The target is large ribosomal subunit protein uL30: MSAKKSASKATVTVQQIGSPLRREPSQRQTLIGLGLNKMRRTKTLEDTPAVRGMINKVAHLVRVVDEA

The starting nanobody, numbered sequentially along its chain: QVQLVQSGGGLVQAGGSLRLSCAASVRIPGFFQVGWYRQAPGKQRELVADIAKHGKLYYADSGKGRFTISRDNAKNTVYLQMNRLKPEDTAVYYCHAVIIGDTIQRAWGQGTQVTVSS

Co-folded model of the target and the binder:
Amino acid sequence: MSAKKSASKATVTVQQIGSPLRREPSQRQTLIGLGLNKMRRTKTLEDTPAVRGMINKVAHLVRVVDEA
Amino acid sequence: QVQLVQSGGGLVQAGGSLRLSCAASVRIPGFFQVGWYRQAPGKQRELVADIAKHGKLYYADSGKGRFTISRDNAKNTVYLQMNRLKPEDTAVYYCHAVIIGDTIQRAWGQGTQVTVSS
Repeated sequence: MSAKKSASKATVTVQQIGSPLRREPSQRQTLIGLGLNKMRRTKTLEDTPAVRGMINKVAHLVRVVDEA
Repeated sequence: QVQLVQSGGGLVQAGGSLRLSCAASVRIPGFFQVGWYRQAPGKQRELVADIAKHGKLYYADSGKGRFTISRDNAKNTVYLQMNRLKPEDTAVYYCHAVIIGDTIQRAWGQGTQVTVSS
């Protein structure tokens, strides 16, 4: 019997892949708002308009990590 | 709706090479991220490589130095060139894309088997 993974509604996991150093201060604040403050740190977030906006704002500094 | 159609794959001897292709049904430039995952029998699916929206490349350690991801925007296609293949690379390879807009859309290709014999 396989354990059924409990499905979280609408989440996204992101990983920091770039440094906000030498970038506009708002980009660093956006990473902090995502819970990202260190290279390669991952964070699972609820898929909300605010989270999506933040991810798009720092699209060059983060990666989506999908579990499938 | 985004559709991803894969081609390539198959059986190859250790040390050999394969190129996987992934054609998108819509324009790729709008993708937040596009790349490749793989899943070996009994293992969790793992990221192999991807290309971020602004062209930044990522390679997982397992294929780093042997695998090259690229895209051809004119053909709306993403490629994974796999060189010096090892039996440990045997897996089903999946193309994966993410679009982040009013929702997060995820698309997966159908999967293609890569088998590396010793």

All structures and binding outcomes here are computed predictions, not measurements.

Round 1 mutates the binder's His54 to Ser, Ile104 to Glu and Arg106 to Lys, after which the complex shows impaired predicted binding. The variant has no reliable pose. In the starting design, Ile104 in CDR3 packs against target Val12, Asp47 and Arg52, Arg106 forms a salt bridge with target Asp66, and His54 only grazes the target. A carboxylate may fit poorly beside that valine and aspartate. The starting sequence remains the working design.

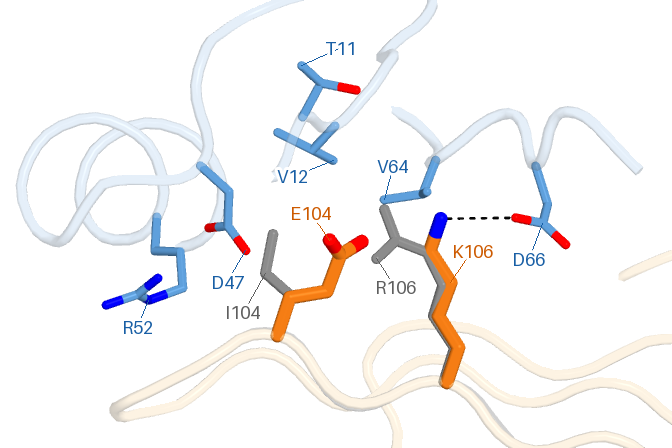
Ile104 to Glu and Arg106 to Lys near target Val12, Asp47 and Asp66, with old side chains gray, new ones orange and target residues blue. Each close-up shows one of several predicted models, with close polar atoms joined by dashes; the text counts only contacts that most of the models share.

Round 2 tries Tyr58 to Phe, Thr103 to Ser and Ile104 to Trp. Of the two designs, the working design is the better predicted binder. The variant cannot be placed with confidence. The first two mutations are conservative, at positions touching target Arg63 and, faintly, Arg52, so suspicion falls on tryptophan crowding the site Ile104 fills.

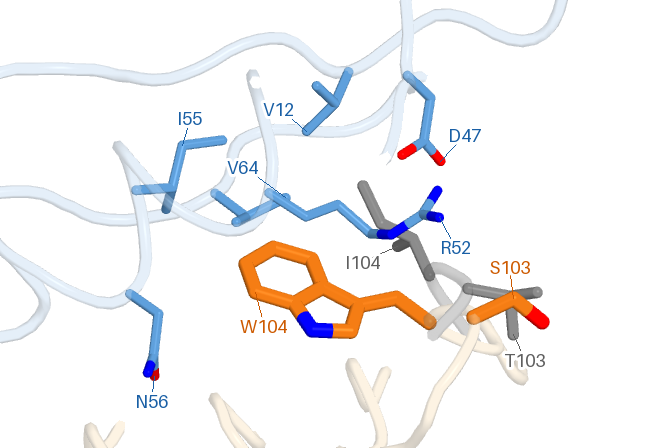
Ile104 to Trp and Thr103 to Ser near target Val12, Asp47 and Arg52.

The round 3 variant, Lys56 to Ile, Val98 to Arg and Asp102 to Leu, is predicted to bind less strongly. Its pose is uncertain. Originally, Lys56 contacts target Ile17, and Asp102 hydrogen-bonds through its backbone to target Arg52. Val98 rests on target Val64, a nonpolar contact that a long, charged arginine may disrupt.

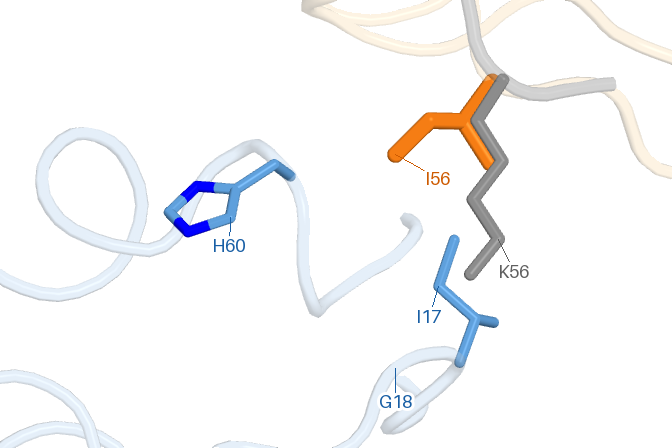
Lys56 to Ile, overlaid on the earlier pose, near target Ile17 and His60.

Round 4 pairs Lys56 to Ile with His96 to Arg: a keeper, predicted to bind far better. In CDR2, Ile56 gives up lysine's contacts with target Ile17 and packs on target His60. In CDR3, His96 hydrogen-bonds to target Asp66, whereas Arg96 forms a salt bridge with it and reaches the backbone of target Asp66 and Ala68. A long, positive side chain plausibly suits this acidic tail, though either mutation could drive the gain. Both enter the working design, which suggests Ile56 is not the problem in round 3.

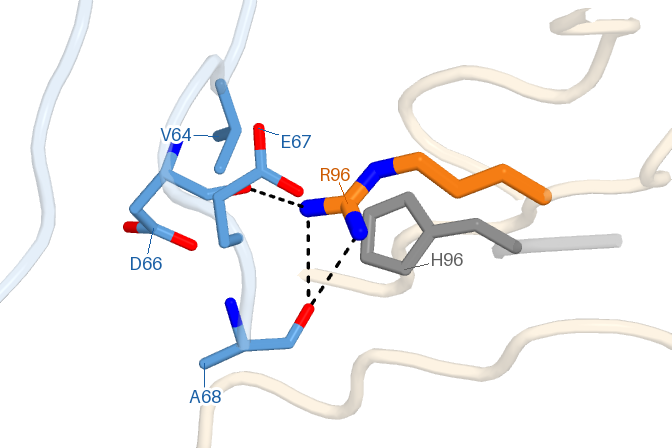
His96 to Arg near target Asp66, Glu67 and Ala68.

If we introduce Asp50 to Tyr, Tyr58 to Phe and Asp102 to Ile in round 5, we see much looser predicted binding. Tyr50 packs on target Ile17 and Arg63 but cannot replace aspartate's salt bridge with Arg63, the likeliest cost. Phe58 makes only slight contact, and Ile102 keeps the backbone bond to target Arg52.

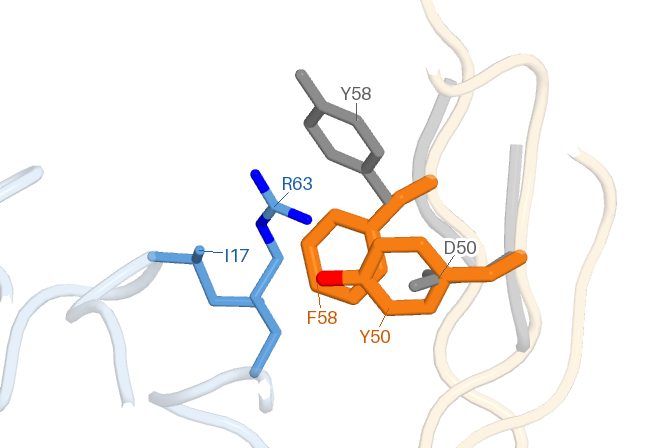
Asp50 to Tyr and Tyr58 to Phe near target Ile17 and Arg63.

Following Phe32 to Val, Ile104 to Asp and Arg106 to Tyr in round 6, predicted binding is severely impaired. No dependable pose emerges. The mutations shrink the CDR1 side chain covering target Ile55, Ala59, Val62 and Val64, remove a positive partner of target Asp66, and again put an acid beside target Val12 and Asp47. Their effects cannot be separated.

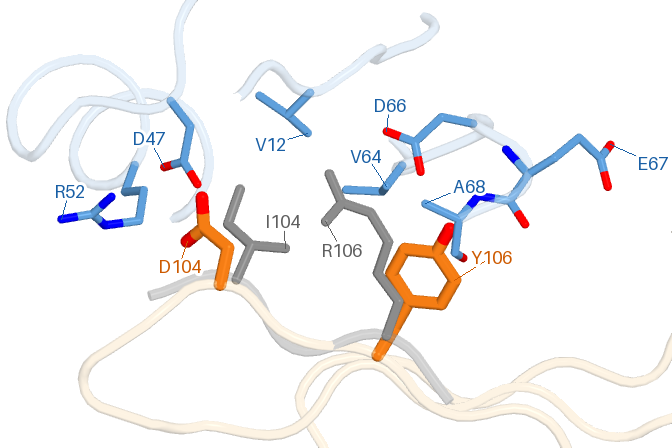
Arg106 to Tyr and Ile104 to Asp, overlaid on the earlier pose, near target Val12, Asp47 and Asp66.

Between the working design and round 7's variant, Gln33 to Tyr with His54 to Tyr, the predictions strongly favor the working design. The variant's placement is unresolved. Gln33 packs on target Arg63 and Val64 and hydrogen-bonds to the Val64 backbone, while His54 has no consistent contact. A rigid ring at 33 may be unable to approach the target's strand in the same way.

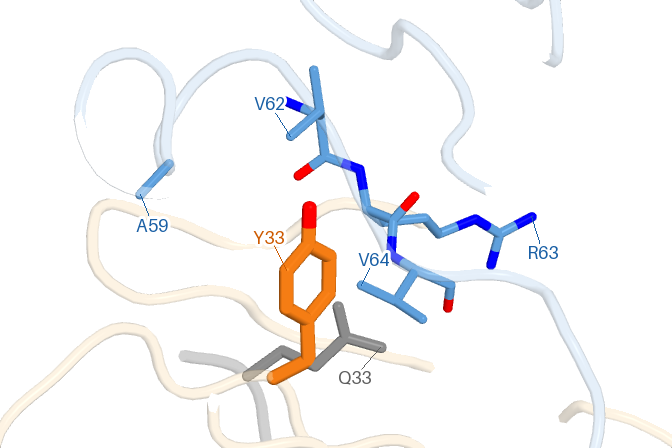
Gln33 to Tyr near target Arg63 and Val64.

With Gln33 to Trp, Asp50 to Gln and Asp102 to Tyr, the round 8 variant is expected to bind much less strongly. It too lacks a trustworthy pose. Bulk at 33 and loss of the charge paired with target Arg63 could both unsettle the fit along that strand.

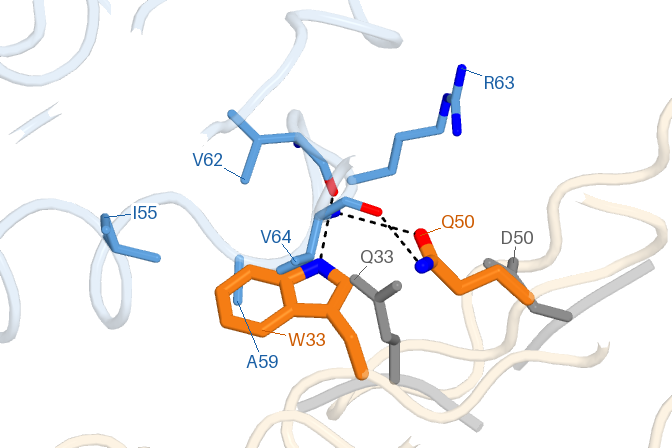
Gln33 to Trp and Asp50 to Gln near target Arg63 and Val64.

Round 9 brings Pro29 to Ser, Ala52 to Leu and Asp102 to Glu: a keeper, with better predicted binding. The binder's Ala52 only brushes the target, whereas Leu52 reaches target Ile17, a hydrophobic pairing that may explain the gain. Binder Tyr37 and Tyr58 also engage target Arg63. Ser29 stays off the interface, and Glu102 retains the backbone bond to target Arg52. All three join the working design.

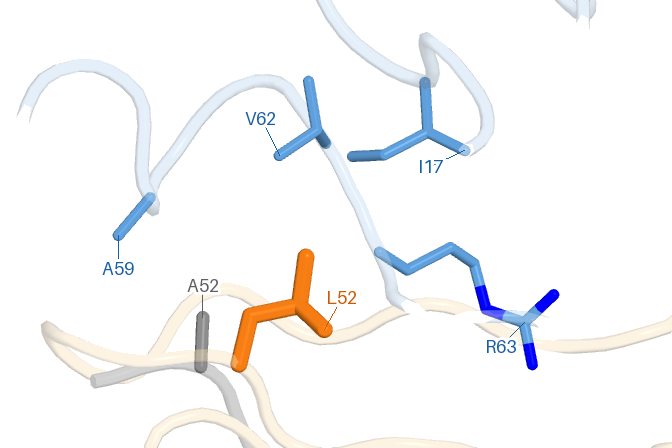
Ala52 to Leu near target Ile17 and Arg63.

If we introduce Phe32 to Leu, Val98 to Gly and Gly101 to Leu in round 10, predicted binding loosens. Leu32 still packs on target Ile55 and Ala59, but positions 32 and 98 both lose target Val64. Leu101 also loses glycine's backbone bond to target Arg52. Uncovering Val64 may contribute to the decline.

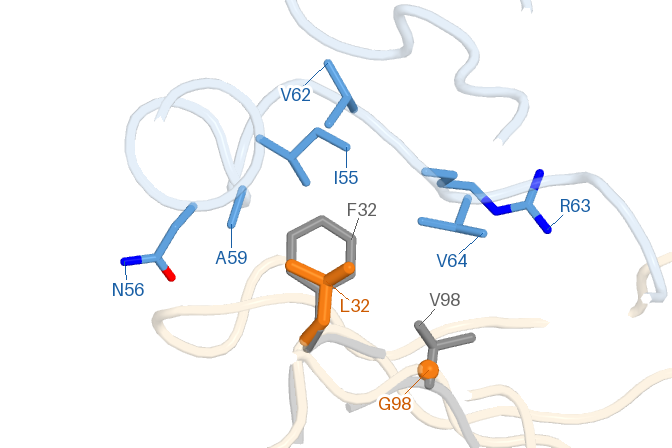
Phe32 to Leu and Val98 to Gly near target Ile55, Ala59 and Val64.

Following Gln33 to Lys and Arg106 to Ile in round 11, the complex shows greatly impaired predicted binding. Its geometry is uncertain. Lysine would put a positive charge beside target Arg63, and isoleucine cannot reproduce arginine's bonds to target Thr11 and Asp66. Either could be responsible.

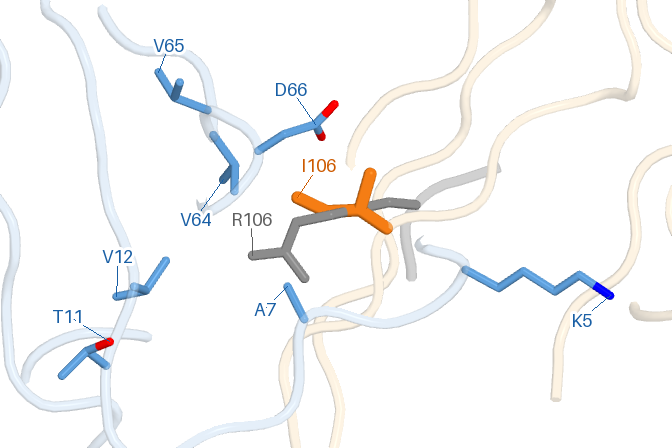
Arg106 to Ile near target Thr11 and Asp66.

Round 12 tests Gln33 to Asn and Gln105 to Ser, and the working design is the better predicted binder of the two. Asn33 preserves the hydrogen bond to the target's Val64 backbone but no longer packs on that residue, and binder Arg96 loses its bond to the target's Asp66 backbone. Position 105 makes no lasting contact either way, so glutamine's extra length at 33 seems to matter.

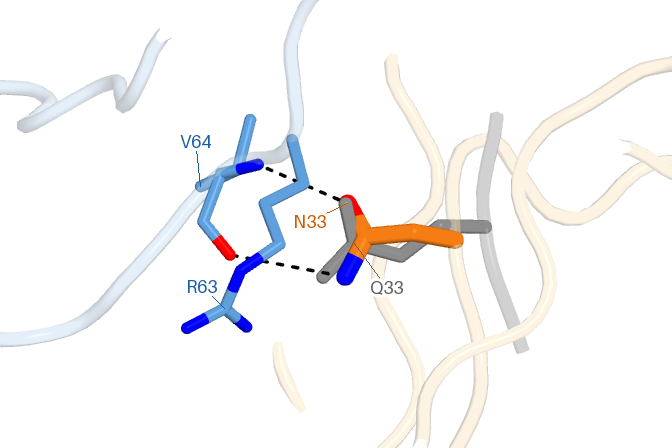
Gln33 to Asn near target Arg63 and Val64.

The round 13 variant, Phe32 to Leu, Arg96 to Met and Thr103 to Ser, is predicted to bind more weakly. Leu32 again misses target Val64, and uncharged Met96 loses both the salt bridge and the backbone bond to target Asp66. Ser103 stays peripheral, so the other two mutations are the likelier causes.

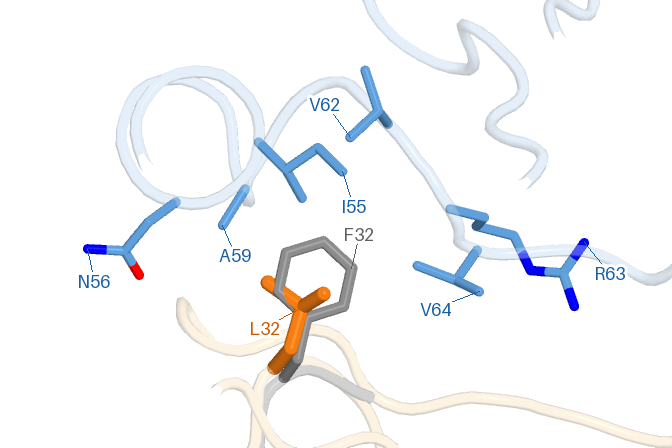
Phe32 to Leu near target Ile55, Ala59 and Val64.

Round 14 combines Gln33 to Asp with Tyr58 to Glu: one to drop, predicted to bind far worse. Glu58 gains salt bridges with target Arg40 and Arg63 but gives up tyrosine's packing on Ile17 and Arg63, and binder Asp50 loses its own bridge. Asp33 keeps the bond to the target's Val64 backbone without glutamine's packing. The new charge pairs apparently do not repay these losses.

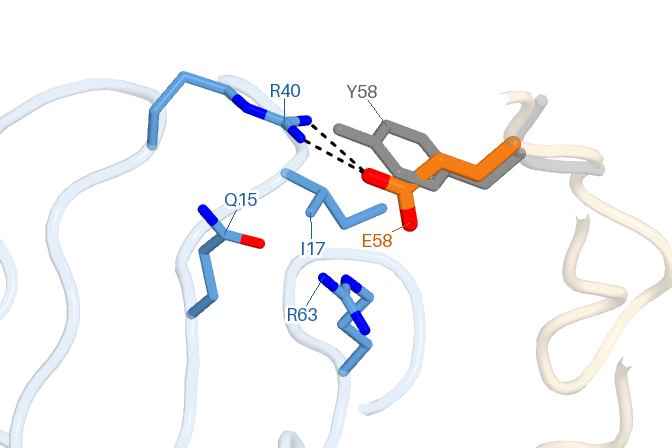
Tyr58 to Glu near target Ile17, Arg40 and Arg63.

If we introduce Phe32 to Val, Gly101 to Tyr and Ile104 to Val in round 15, predicted binding holds about steady. Val104 keeps isoleucine's packing and adds a backbone bond to target Asp47. Val32 retains only faint contact, and Tyr101 loses the bond to target Arg52. The contacts do not clearly explain why this costs so little, but the tolerance of Val32 points to positions 104 or 106 in round 6. The working design stays.

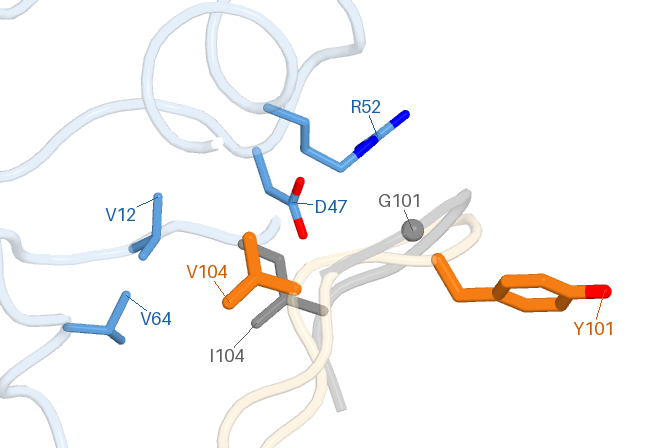
Ile104 to Val and Gly101 to Tyr near target Val12, Asp47 and Arg52.

Following Thr103 to Lys and Arg106 to Asn in round 16, predicted binding is essentially unchanged. Lys103 skims target Asp47 and Arg52. Asn106 loses arginine's contacts and Arg96 also lets go of target Asp66, but framework Arg45 forms a salt bridge with that aspartate, perhaps compensating. Arg106 therefore looks replaceable in this setting, which shifts suspicion in round 11 toward Lys33. Neither mutation is carried forward.

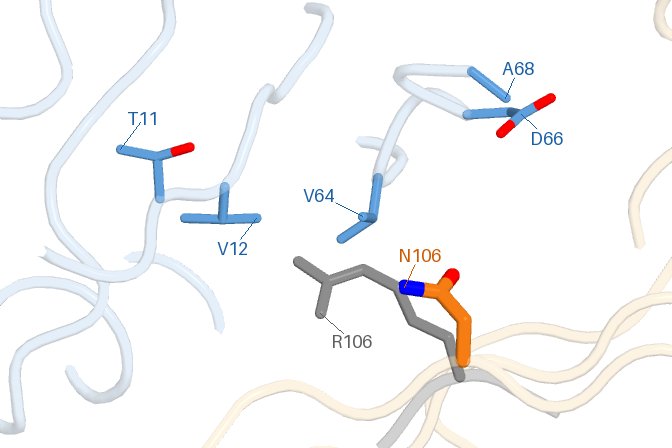
Arg106 to Asn near target Thr11, Asp66 and Ala68.

Round 17 makes Lys53 to Arg, His54 to Ser and Thr103 to Arg, and of the two designs the variant is the better predicted binder. Arg53 trades lysine's packing on target Ala59 for a hydrogen bond to target Asn56. The smaller Ser54 settles against target His60, as does binder Leu52. Arg103 makes only light contact, while Ile104 gains a backbone bond to target Asp47. A closer CDR2 fit may outweigh the loss of Arg96's salt bridge. All three mutations are kept.

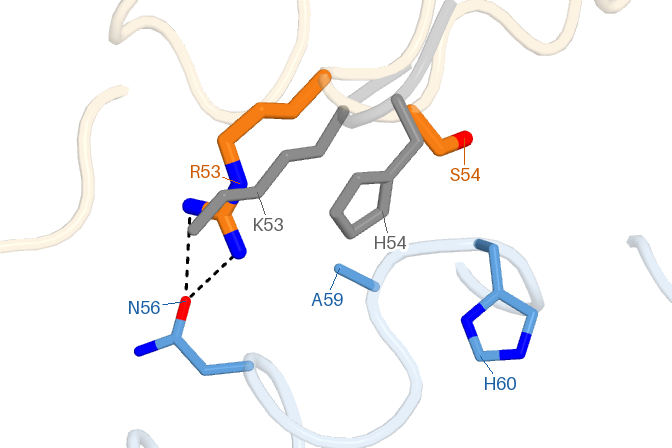
Lys53 to Arg and His54 to Ser near target Asn56, Ala59 and His60.

This is the best design overall, with a confidently modelled interface and far better predicted binding than the start: QVQLVQSGGGLVQAGGSLRLSCAASVRISGFFQVGWYRQAPGKQRELVADILRSGILYYADSGKGRFTISRDNAKNTVYLQMNRLKPEDTAVYYCRAVIIGERIQRAWGQGTQVTVSS

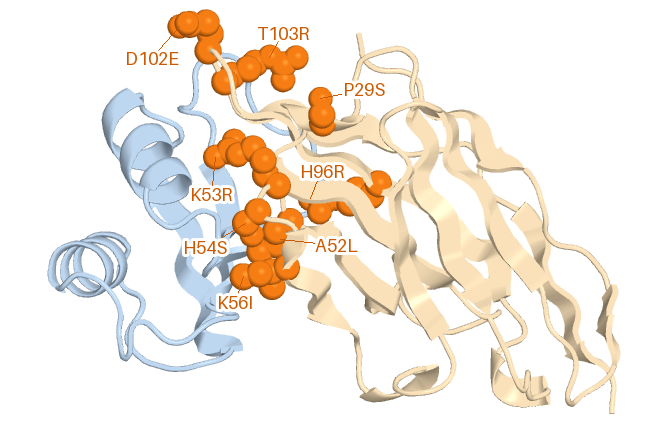
The final complex, with the target pale blue, the binder pale orange and side chains that differ from the start as orange spheres.

The predictions favor a binder anchored on the target's Arg63 and Val64, with glutamine at 33, aspartate at 50 and tyrosine at 58, and with Phe32 and Val98 covering Val64. They favor aliphatic side chains at binder positions 52 and 56 against target Ile17 and His60, with Arg53 and Ser54 alongside. In CDR3, they favor isoleucine or valine at 104 against target Val12, Asp47 and Arg52, and arginine at 96 toward the acidic tail. Target Asp66 seems to want a positive partner, though which binder residue supplies it can vary.

The changes to avoid are replacing Gln33, removing the charge at 50, and putting an acid or a bulky ring at 104. Every variant carrying one of these is predicted to bind worse, although always in company with other mutations.